The target is Toxin RelE from Actinomycetota.

Target sequence: MTAADSAPYEIALSRRARRNLHEDLPLEVAAAALETIQRAIATNPHRVGKPLDEPFDGFYSARRGTYRIIYRIDAAKHLVEIHSIRHRRDVYHL

Starting minibinder sequence: MTKSERKALYRRVLRHLAELMALLEAGRDVDDRDADDPEIRARVIRESLRWIRRMRRQLRRALAA

Predicted structure:
């Protein structure tokens, strides 16, 4: 693909995602999640994460170790909204 | 992950947070796009800066340990 496909998306962290990062996750895990967001998801959000099925249509999930990052993509605004970062066993609770 | 790898990760994340902090201080915040109301926008920016300062403090403490 072209250089335009490699342009990083702007990142928005929801209030829930910010709470996950500073309250729910160990610091090492939170730091790894932030790096995944900024280095992988922002660069290629359609490929790094997998689209979710019903009832979570419109969301994507990227897995890292024992957690996953749930996000939405607004291609028109070139923006990724990070909605939550959760332990993988909580897949039904966005 | 080794101690060395973890510290390198923390340093990279501190750089990313510094970039986000600069954008927010310039008045750009892509979070909550419906917050074009100046009072709501100001609140969102303050909350984001508080969160970033907390994360930076935690990372710096971990690097010094």
């Amino acid at each position: 693909m072209t250089a335009a496909d490699s342009a990083p998306y702007e990142i928005a962290l929801s209030r829930r995602a910010r709470r996950n990062l500073h309250e729910d996750l160990p610091l090492e895990v939170a730091a790894a999640a932030l790096e995944t967001i900024q280095r992988a998801i922002a660069t290629n959000p359609h490929r790094v994460g997998k689209p979710l099925d019903e009832p979570f249509d419109g969301f994507y999930s990227a897995r890292r170790g024992t957690y996953r990052i749930i996000y939405r993509i607004d291609a028109a605004k070139h923006l990724v909204e990070i909605h939550s970062i959760r332990h993988r066993r909580d897949v039904y609770h966005l | 992950m080794t101690k060395s790898e973890r510290k390198a990760l923390y340093r990279r994340v501190l750089r990313h947070l510094a970039e986000l902090m600069a954008l927010l201080e310039a008045g750009r915040d892509v979070d909550d796009r419906d917050a074009d109301d100046p009072e709501i926008r100001a609140r969102v920016i303050r909350e984001s800066l508080r969160w970033i300062r907390r994360m930076r403090r935690q990372l710096r403490r971990a690097l010094a340990a």

Every structure and outcome here reflects a computed view of the interface, and none comes from an experiment.

## Candidate 1: D31S

Binder D31 sits in a loop and only grazes target S14. What D31S produces, where the target is concerned, is much tighter predicted binding.

The serine has no steady partner, but the pose shifts. Binder W51 gains a backbone hydrogen bond with target H22, binder R54 loses its hydrogen bond to that histidine, and binder M55 reaches target L34. Removing the loop charge may let the binder settle more favorably. D31S enters the parent sequence.

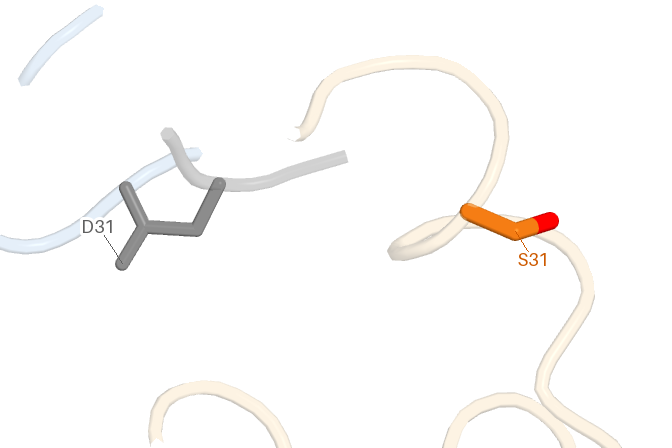
D31S, with the old binder laid onto the new pose and the old side chain gray and the new orange; target residues, blue in close-ups, are too distant to be drawn here. Throughout, dashed lines are the polar contacts of just the one model drawn; the text follows the consensus of the predictions, so the two can differ.

## Candidate 2: R6K+R12M

Both arginines lie on binder helix 1, where R6 rests against target E28 and forms a salt bridge with it, and R12 bridges to target E35. Carrying R6K+R12M, the design is predicted to be a far weaker binder than the parent sequence.

No reliable pose emerges. Lysine keeps its charge while methionine cannot form a salt bridge, so R12M is the more obvious suspect, but the two effects cannot be separated. Neither edit is kept.

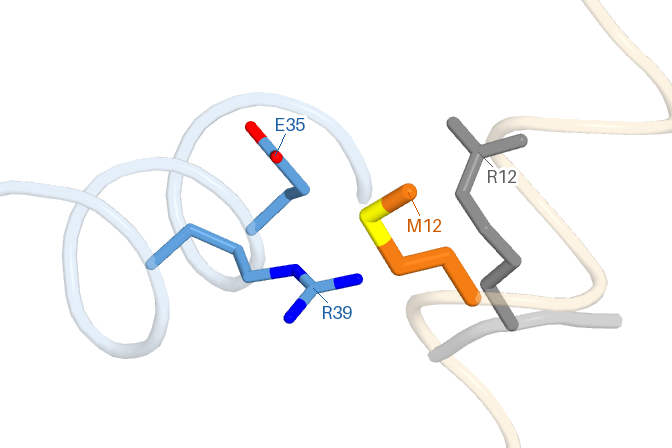
R12M with target E35 and R39.

## Candidate 3: E47A

E47, on binder helix 3, lightly touches target R15 and R18. According to the prediction, the E47A variant binds the target worse than the parent sequence.

Alanine retains only a faint contact with target R18. A negative charge beside two arginines probably helps even without close packing. The parent sequence keeps E47.

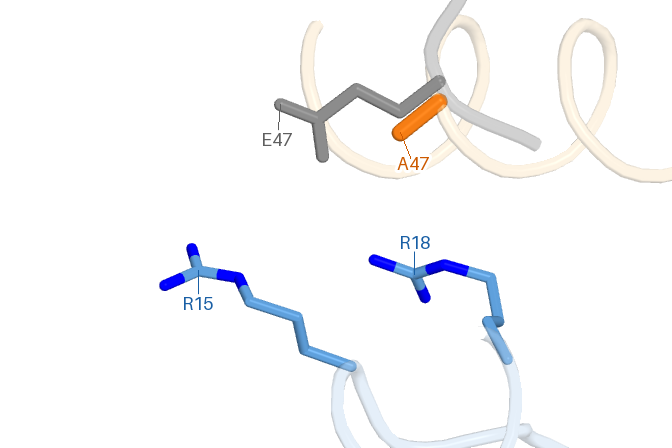
E47A with target R15 and R18.

## Candidate 4: R33E

R33, on binder helix 2, brushes target K77 and L79. The R33E change seems to hurt predicted binding.

Glutamate finds no steady partner, although pairing with target K77 might look plausible on charge alone. The lost contacts are too faint to explain the result well, and the edit is dropped.

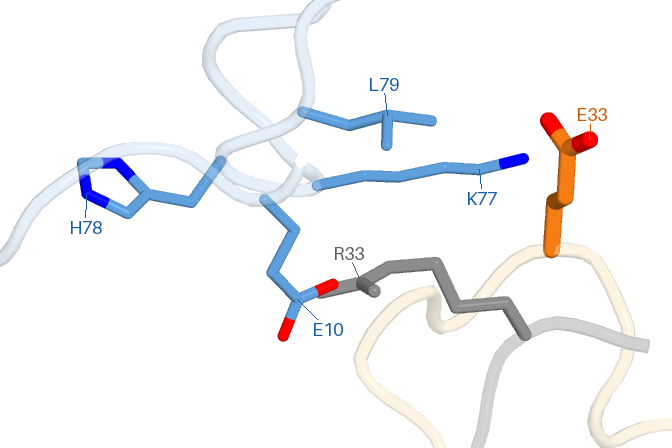
R33E with target E10, K77, H78 and L79.

## Candidate 5: L9G

L9, on binder helix 1, lies against A31, A32 and E35 of a target helix. As a variant of the parent sequence, L9G is predicted to be a much weaker binder of the target.

The binder can no longer be placed with confidence. Glycine removes the side chain covering two small nonpolar residues and also tends to loosen helices, and either effect could contribute. L9 stays.

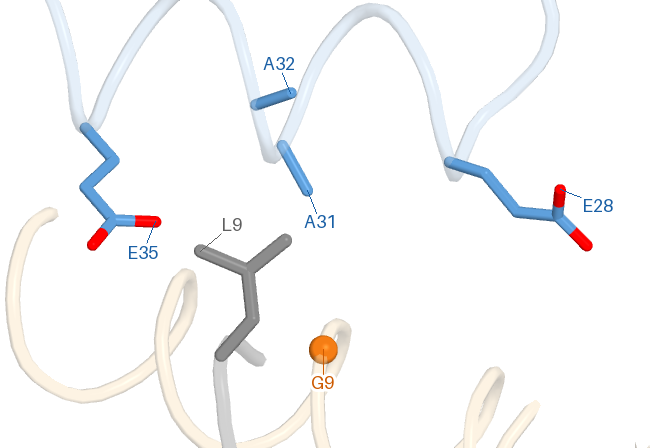
L9G with target E28, A31, A32 and E35.

## Candidate 6: R12Q+M55V

Binder R12 pairs with target E35, while M55 on binder helix 3 leans on target H22 and L34. Following R12Q+M55V, predicted affinity for the target decreases sharply relative to the parent sequence.

The pose is too uncertain to assign contacts. Glutamine lacks the charge for a salt bridge, and valine is shorter than methionine and less suited to a helix. Both candidates that replace R12 fare badly, which suggests that its charge matters, but each carries a second edit. The parent sequence is unchanged.

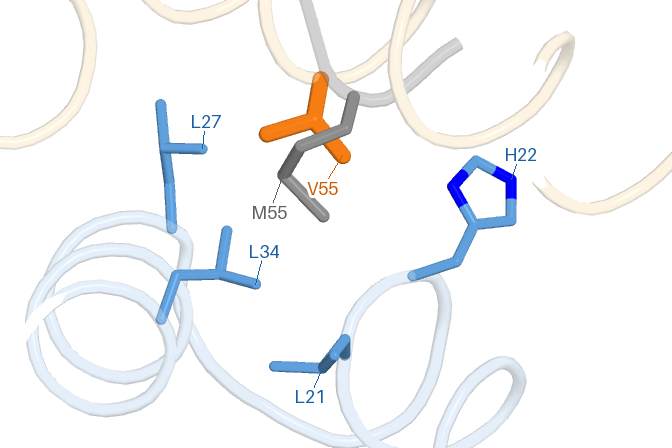
M55V with target L21, H22, L27 and L34.

## Candidate 7: M21E+D32A

Neither M21 on binder helix 1 nor D32 on helix 2 has a lasting contact with the target. What M21E+D32A produces is tighter binding in the modelled complex.

Binder E21 remains out of contact, and the new alanine just reaches target A12 and L79. The contacts that binder W51 and M55 gain in candidate 1 disappear. Alanine may suit this nonpolar patch better than aspartate, though neither edit can take the credit alone. Both join D31S in the parent sequence.

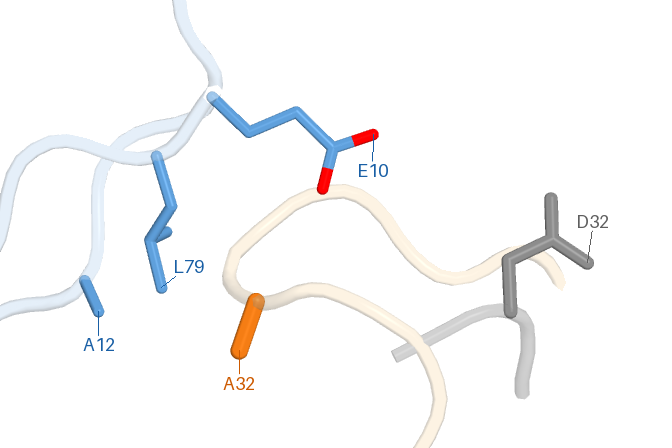
D32A with target E10, A12 and L79, the old binder laid onto the new pose.

## Candidate 8: Q58Y

Q58, toward the end of binder helix 3, rests on target L27. Carrying Q58Y, the binder is expected to hold the target far more weakly than the parent sequence does.

The prediction settles on no dependable pose. Tyrosine can pack well against leucine, but its rigid ring may be too bulky for this spot. Q58 is retained.

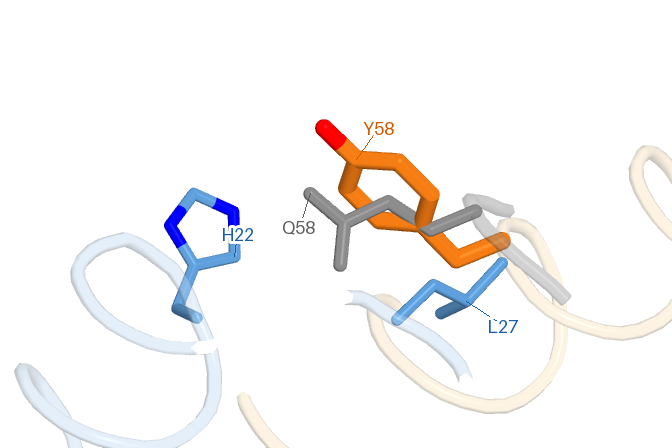
Q58Y with target H22 and L27.

## Candidate 9: D29G

D29 lies in the binder loop between helices 1 and 2, with no steady partner on the target. According to the prediction, the D29G variant binds better than the parent sequence.

Glycine lightly touches E10, I11 and A12 on a target strand. Binder R28 gains a salt bridge with target E10, binder S31 meets target E81, and binder H16 reaches target R39, while binder Y10 loses a hydrogen bond to the backbone of target E28. Less negative charge and a more flexible backbone may both help the loop approach these acidic residues. D29G is carried forward.

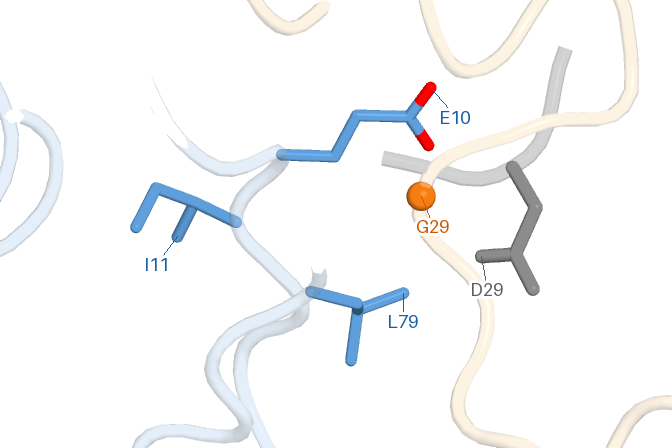
D29G with target E10, I11 and L79, the old binder laid onto the new pose.

## Candidate 10: R54K

R54, on binder helix 3, lies against target H22. The R54K change seems to do essentially nothing to predicted binding.

Lysine rests on the same histidine, suggesting that either long, positive side chain can serve here. The parent sequence keeps R54.

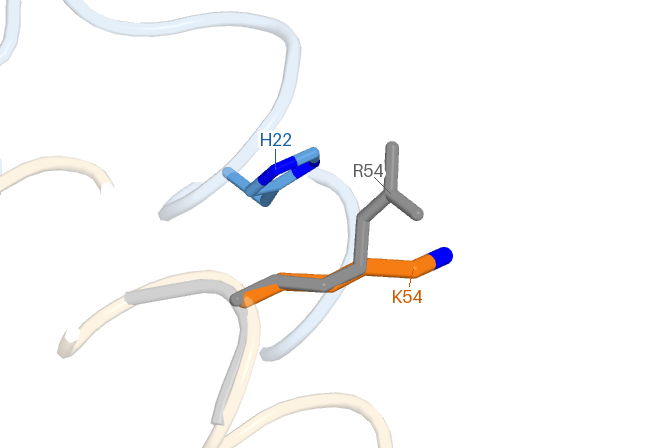
R54K with target H22.

## Candidate 11: V13E

V13, on binder helix 1, sits against target A31 and L34. As a variant of the parent sequence, V13E is computed to be a far weaker binder.

Glutamate keeps both contacts, touches target E35 and hydrogen-bonds to its backbone. It also brings a negative charge onto a nonpolar patch and close to the charge of that same target glutamate, costs that probably outweigh the added contacts. The edit is dropped.

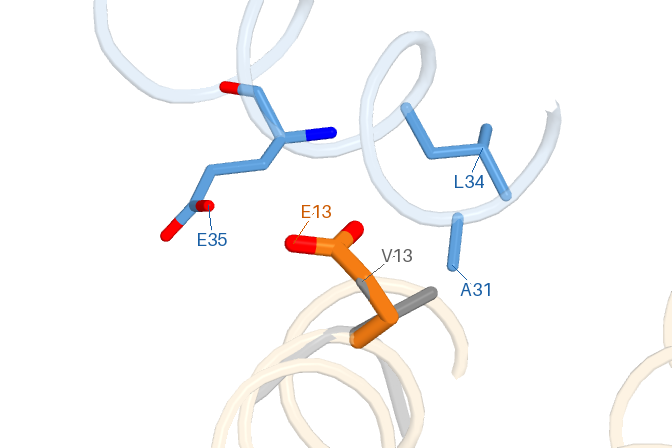
V13E with target A31, L34 and E35.

## Candidate 12: L23N

L23, late in binder helix 1, contacts target E10. Following L23N, predicted affinity is maintained at about the level of the parent sequence.

Asparagine only skims target E10, while binder L20 gains contact with target I11. The two shifts may offset each other, or this position may simply contribute little. L23 stays.

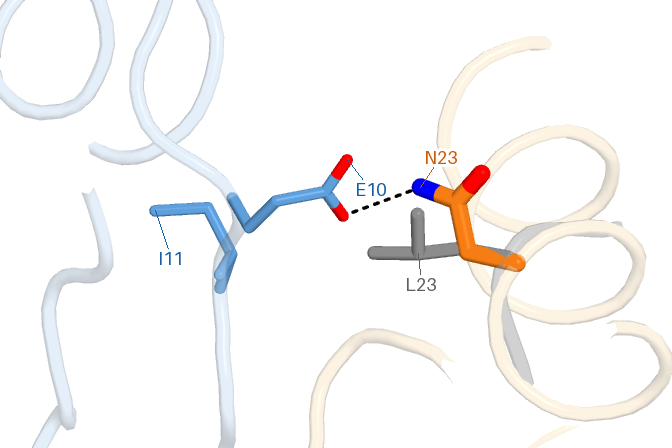
L23N with target E10 and I11.

## Candidate 13: R33T

In the current parent sequence, binder R33 forms a salt bridge with target E81 but also lies near the positive target R72. What R33T produces is practically unaltered predicted binding.

Threonine makes no lasting target contact. Giving up an attraction and a repulsion together may leave little net change. The edit is not adopted.

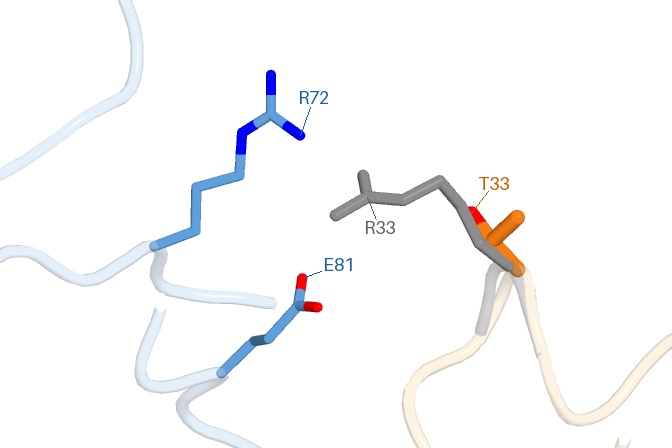
R33T with target R72 and E81.

## Candidate 14: H16K

H16, on binder helix 1, lies against target Q38 and R39. Carrying H16K, the design is probably a weaker binder than the parent sequence, going by the prediction.

Lysine keeps target Q38 but loses R39, perhaps because the two positive charges repel. Contacts also rearrange farther away: among other changes, target E10 trades its salt bridge with binder R28 for a backbone hydrogen bond with binder A32, and binder S31 leaves target E81. The cost may therefore not be purely local. H16 is retained.

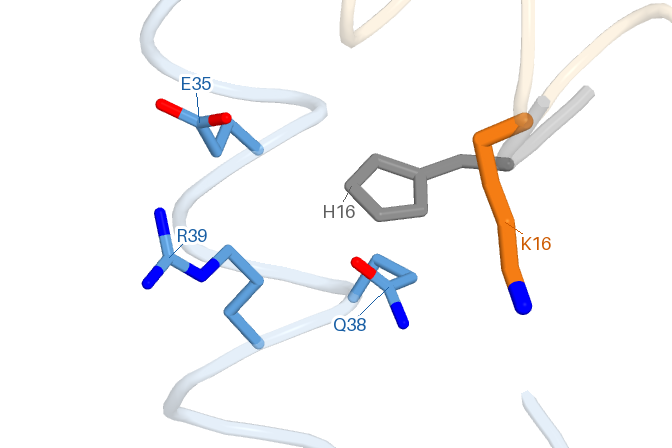
H16K with target E35, Q38 and R39.

## Candidate 15: R33M

This edit again replaces the binder arginine that pairs with target E81 and sits near target R72. According to the prediction, the R33M variant binds worse than the parent sequence.

Methionine has no steady partner, and binder H16, S31 and Q58 lose their respective contacts with target R39, E81 and L27. Threonine gives up the same salt bridge at no evident cost, so that loss alone is not the explanation. The wider loosening may matter more. R33 stays.

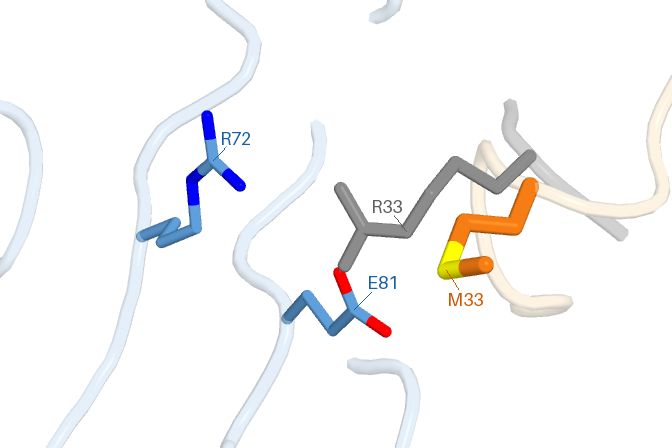
R33M with target R72 and E81.

## Candidate 16: V30F+Q58S

V30, in the binder loop, grazes target A12 and L79, and binder Q58 rests on target L27. The V30F+Q58S change seems to hurt binding in the prediction.

Phenylalanine only brushes target E10, and serine makes faint contact with target H22 and L27. The contacts that binder H16, R28 and S31 gain with D29G are lost, while binder Y10 recovers its hydrogen bond. The ring may displace the loop, or serine may be too short to pack well; the pair does not show which. Neither edit is kept.

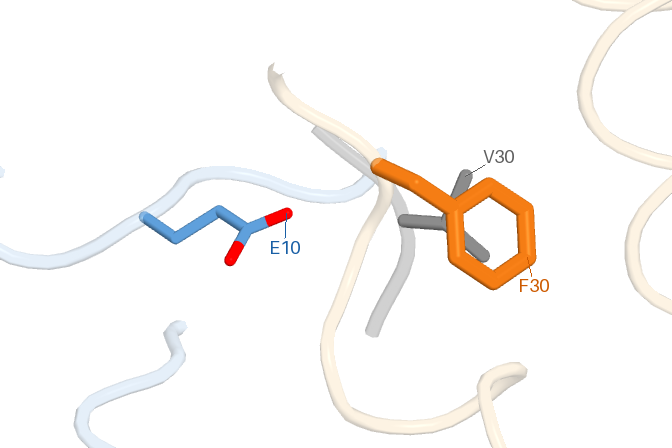
V30F with target E10, the old binder laid onto the new pose.

## Candidate 17: L9R

Binder L9 covers target A31, A32 and E35. As a variant of the parent sequence, L9R is predicted to be about an equally effective binder.

Arginine covers the same residues and adds a salt bridge with target E35, while binder M1, H16 and Q58 lose touch with target E28, R39 and L27, respectively. Its long carbon chain can apparently stand in for leucine, which glycine cannot do. The parent sequence keeps L9.

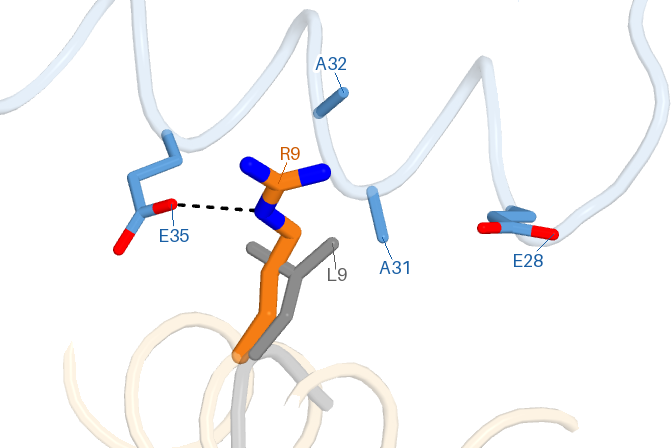
L9R with target E28, A31, A32 and E35.

## Candidate 18: R28N

R28, in the binder loop, forms a salt bridge with target E10. Following R28N, computed affinity decreases, with the parent sequence as reference.

Asparagine has no lasting hold on the target. Binder H16 and S31 lose contact with target R39 and E81, and binder S48 loses a hydrogen bond to target R18, although binder Y10 regains one with the backbone of target E28. The arginine probably tethers the loop in a way that a short, neutral side chain cannot. R28 stays.

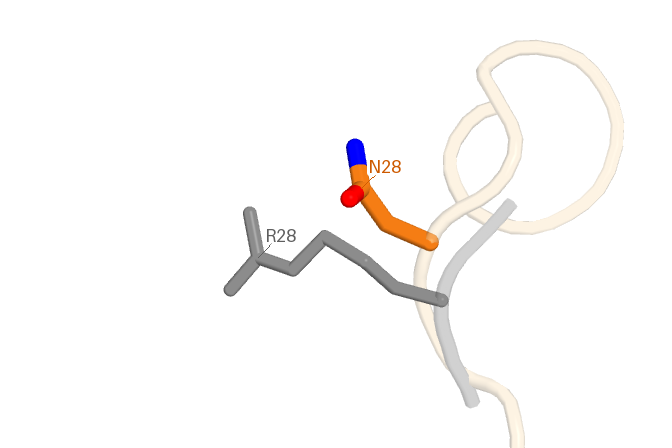
R28N, the old binder laid onto the new pose, with no target residue near enough to be drawn.

## Candidate 19: G29F+W51A

Binder G29 skims target E10, I11 and A12. W51, on binder helix 3, nestles among target L13, R18, L21 and L34 and hydrogen-bonds to the backbone of that arginine. What G29F+W51A produces is much weaker predicted binding.

Phenylalanine settles on target A12, alanine reaches only target R18, and binder H16 loses target R39. Removing the tryptophan from its leucine-lined site is the likelier cause, but a bulky residue in the loop may also contribute. Both edits are dropped.

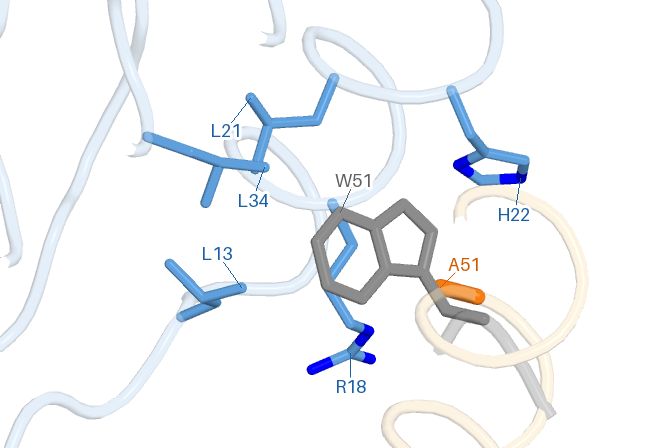
W51A with target L13, R18, L21, H22 and L34.

## The resulting design

The best design overall is candidate 9, which carries M21E+D29G+D31S+D32A and is predicted to bind far better than the starting sequence, with a confidently modelled interface.

Final sequence: MTKSERKALYRRVLRHLAELEALLEAGRGVSARDADDPEIRARVIRESLRWIRRMRRQLRRALAA

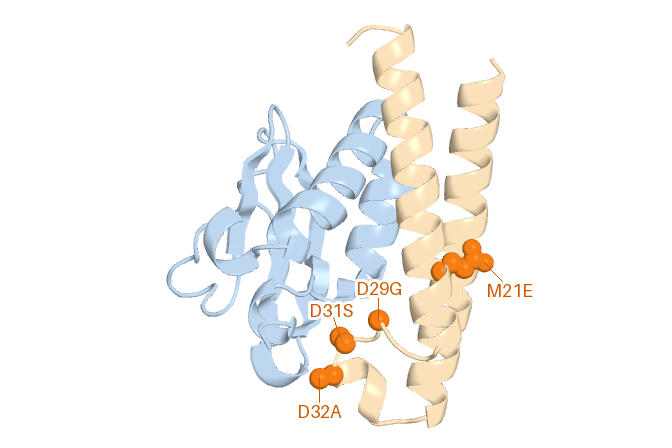
The whole final complex, with the target pale blue, the binder pale orange and the side chains that differ from the start as orange spheres.

## What this target wants from a binder

On binder helix 1, the predictions favor nonpolar cover for target A31, A32 and L34. Position 9 accepts leucine or arginine but not glycine, and position 13 strongly prefers valine to glutamate. Histidine does better than lysine at position 16. Binder R6 and R12, facing target E28 and E35, appear worth keeping, although they are tested only in paired edits.

On binder helix 3, the favored arrangement has an acidic residue at position 47 near target R18, and W51 among the target's leucines, with M55 against target H22. The support for W51 and M55 comes from their contacts and from paired edits. Position 54 takes arginine or lysine, while position 58 does far better with glutamine than with bulky tyrosine.

In the binder loop and the start of helix 2, the predictions favor small, uncharged residues over aspartate at positions 29 and 31, and possibly 32, together with an arginine at position 28 to reach target E10. Position 33 tolerates arginine or threonine better than glutamate or methionine. The main thing to avoid in this stretch appears to be negative charge facing target E10 and E81.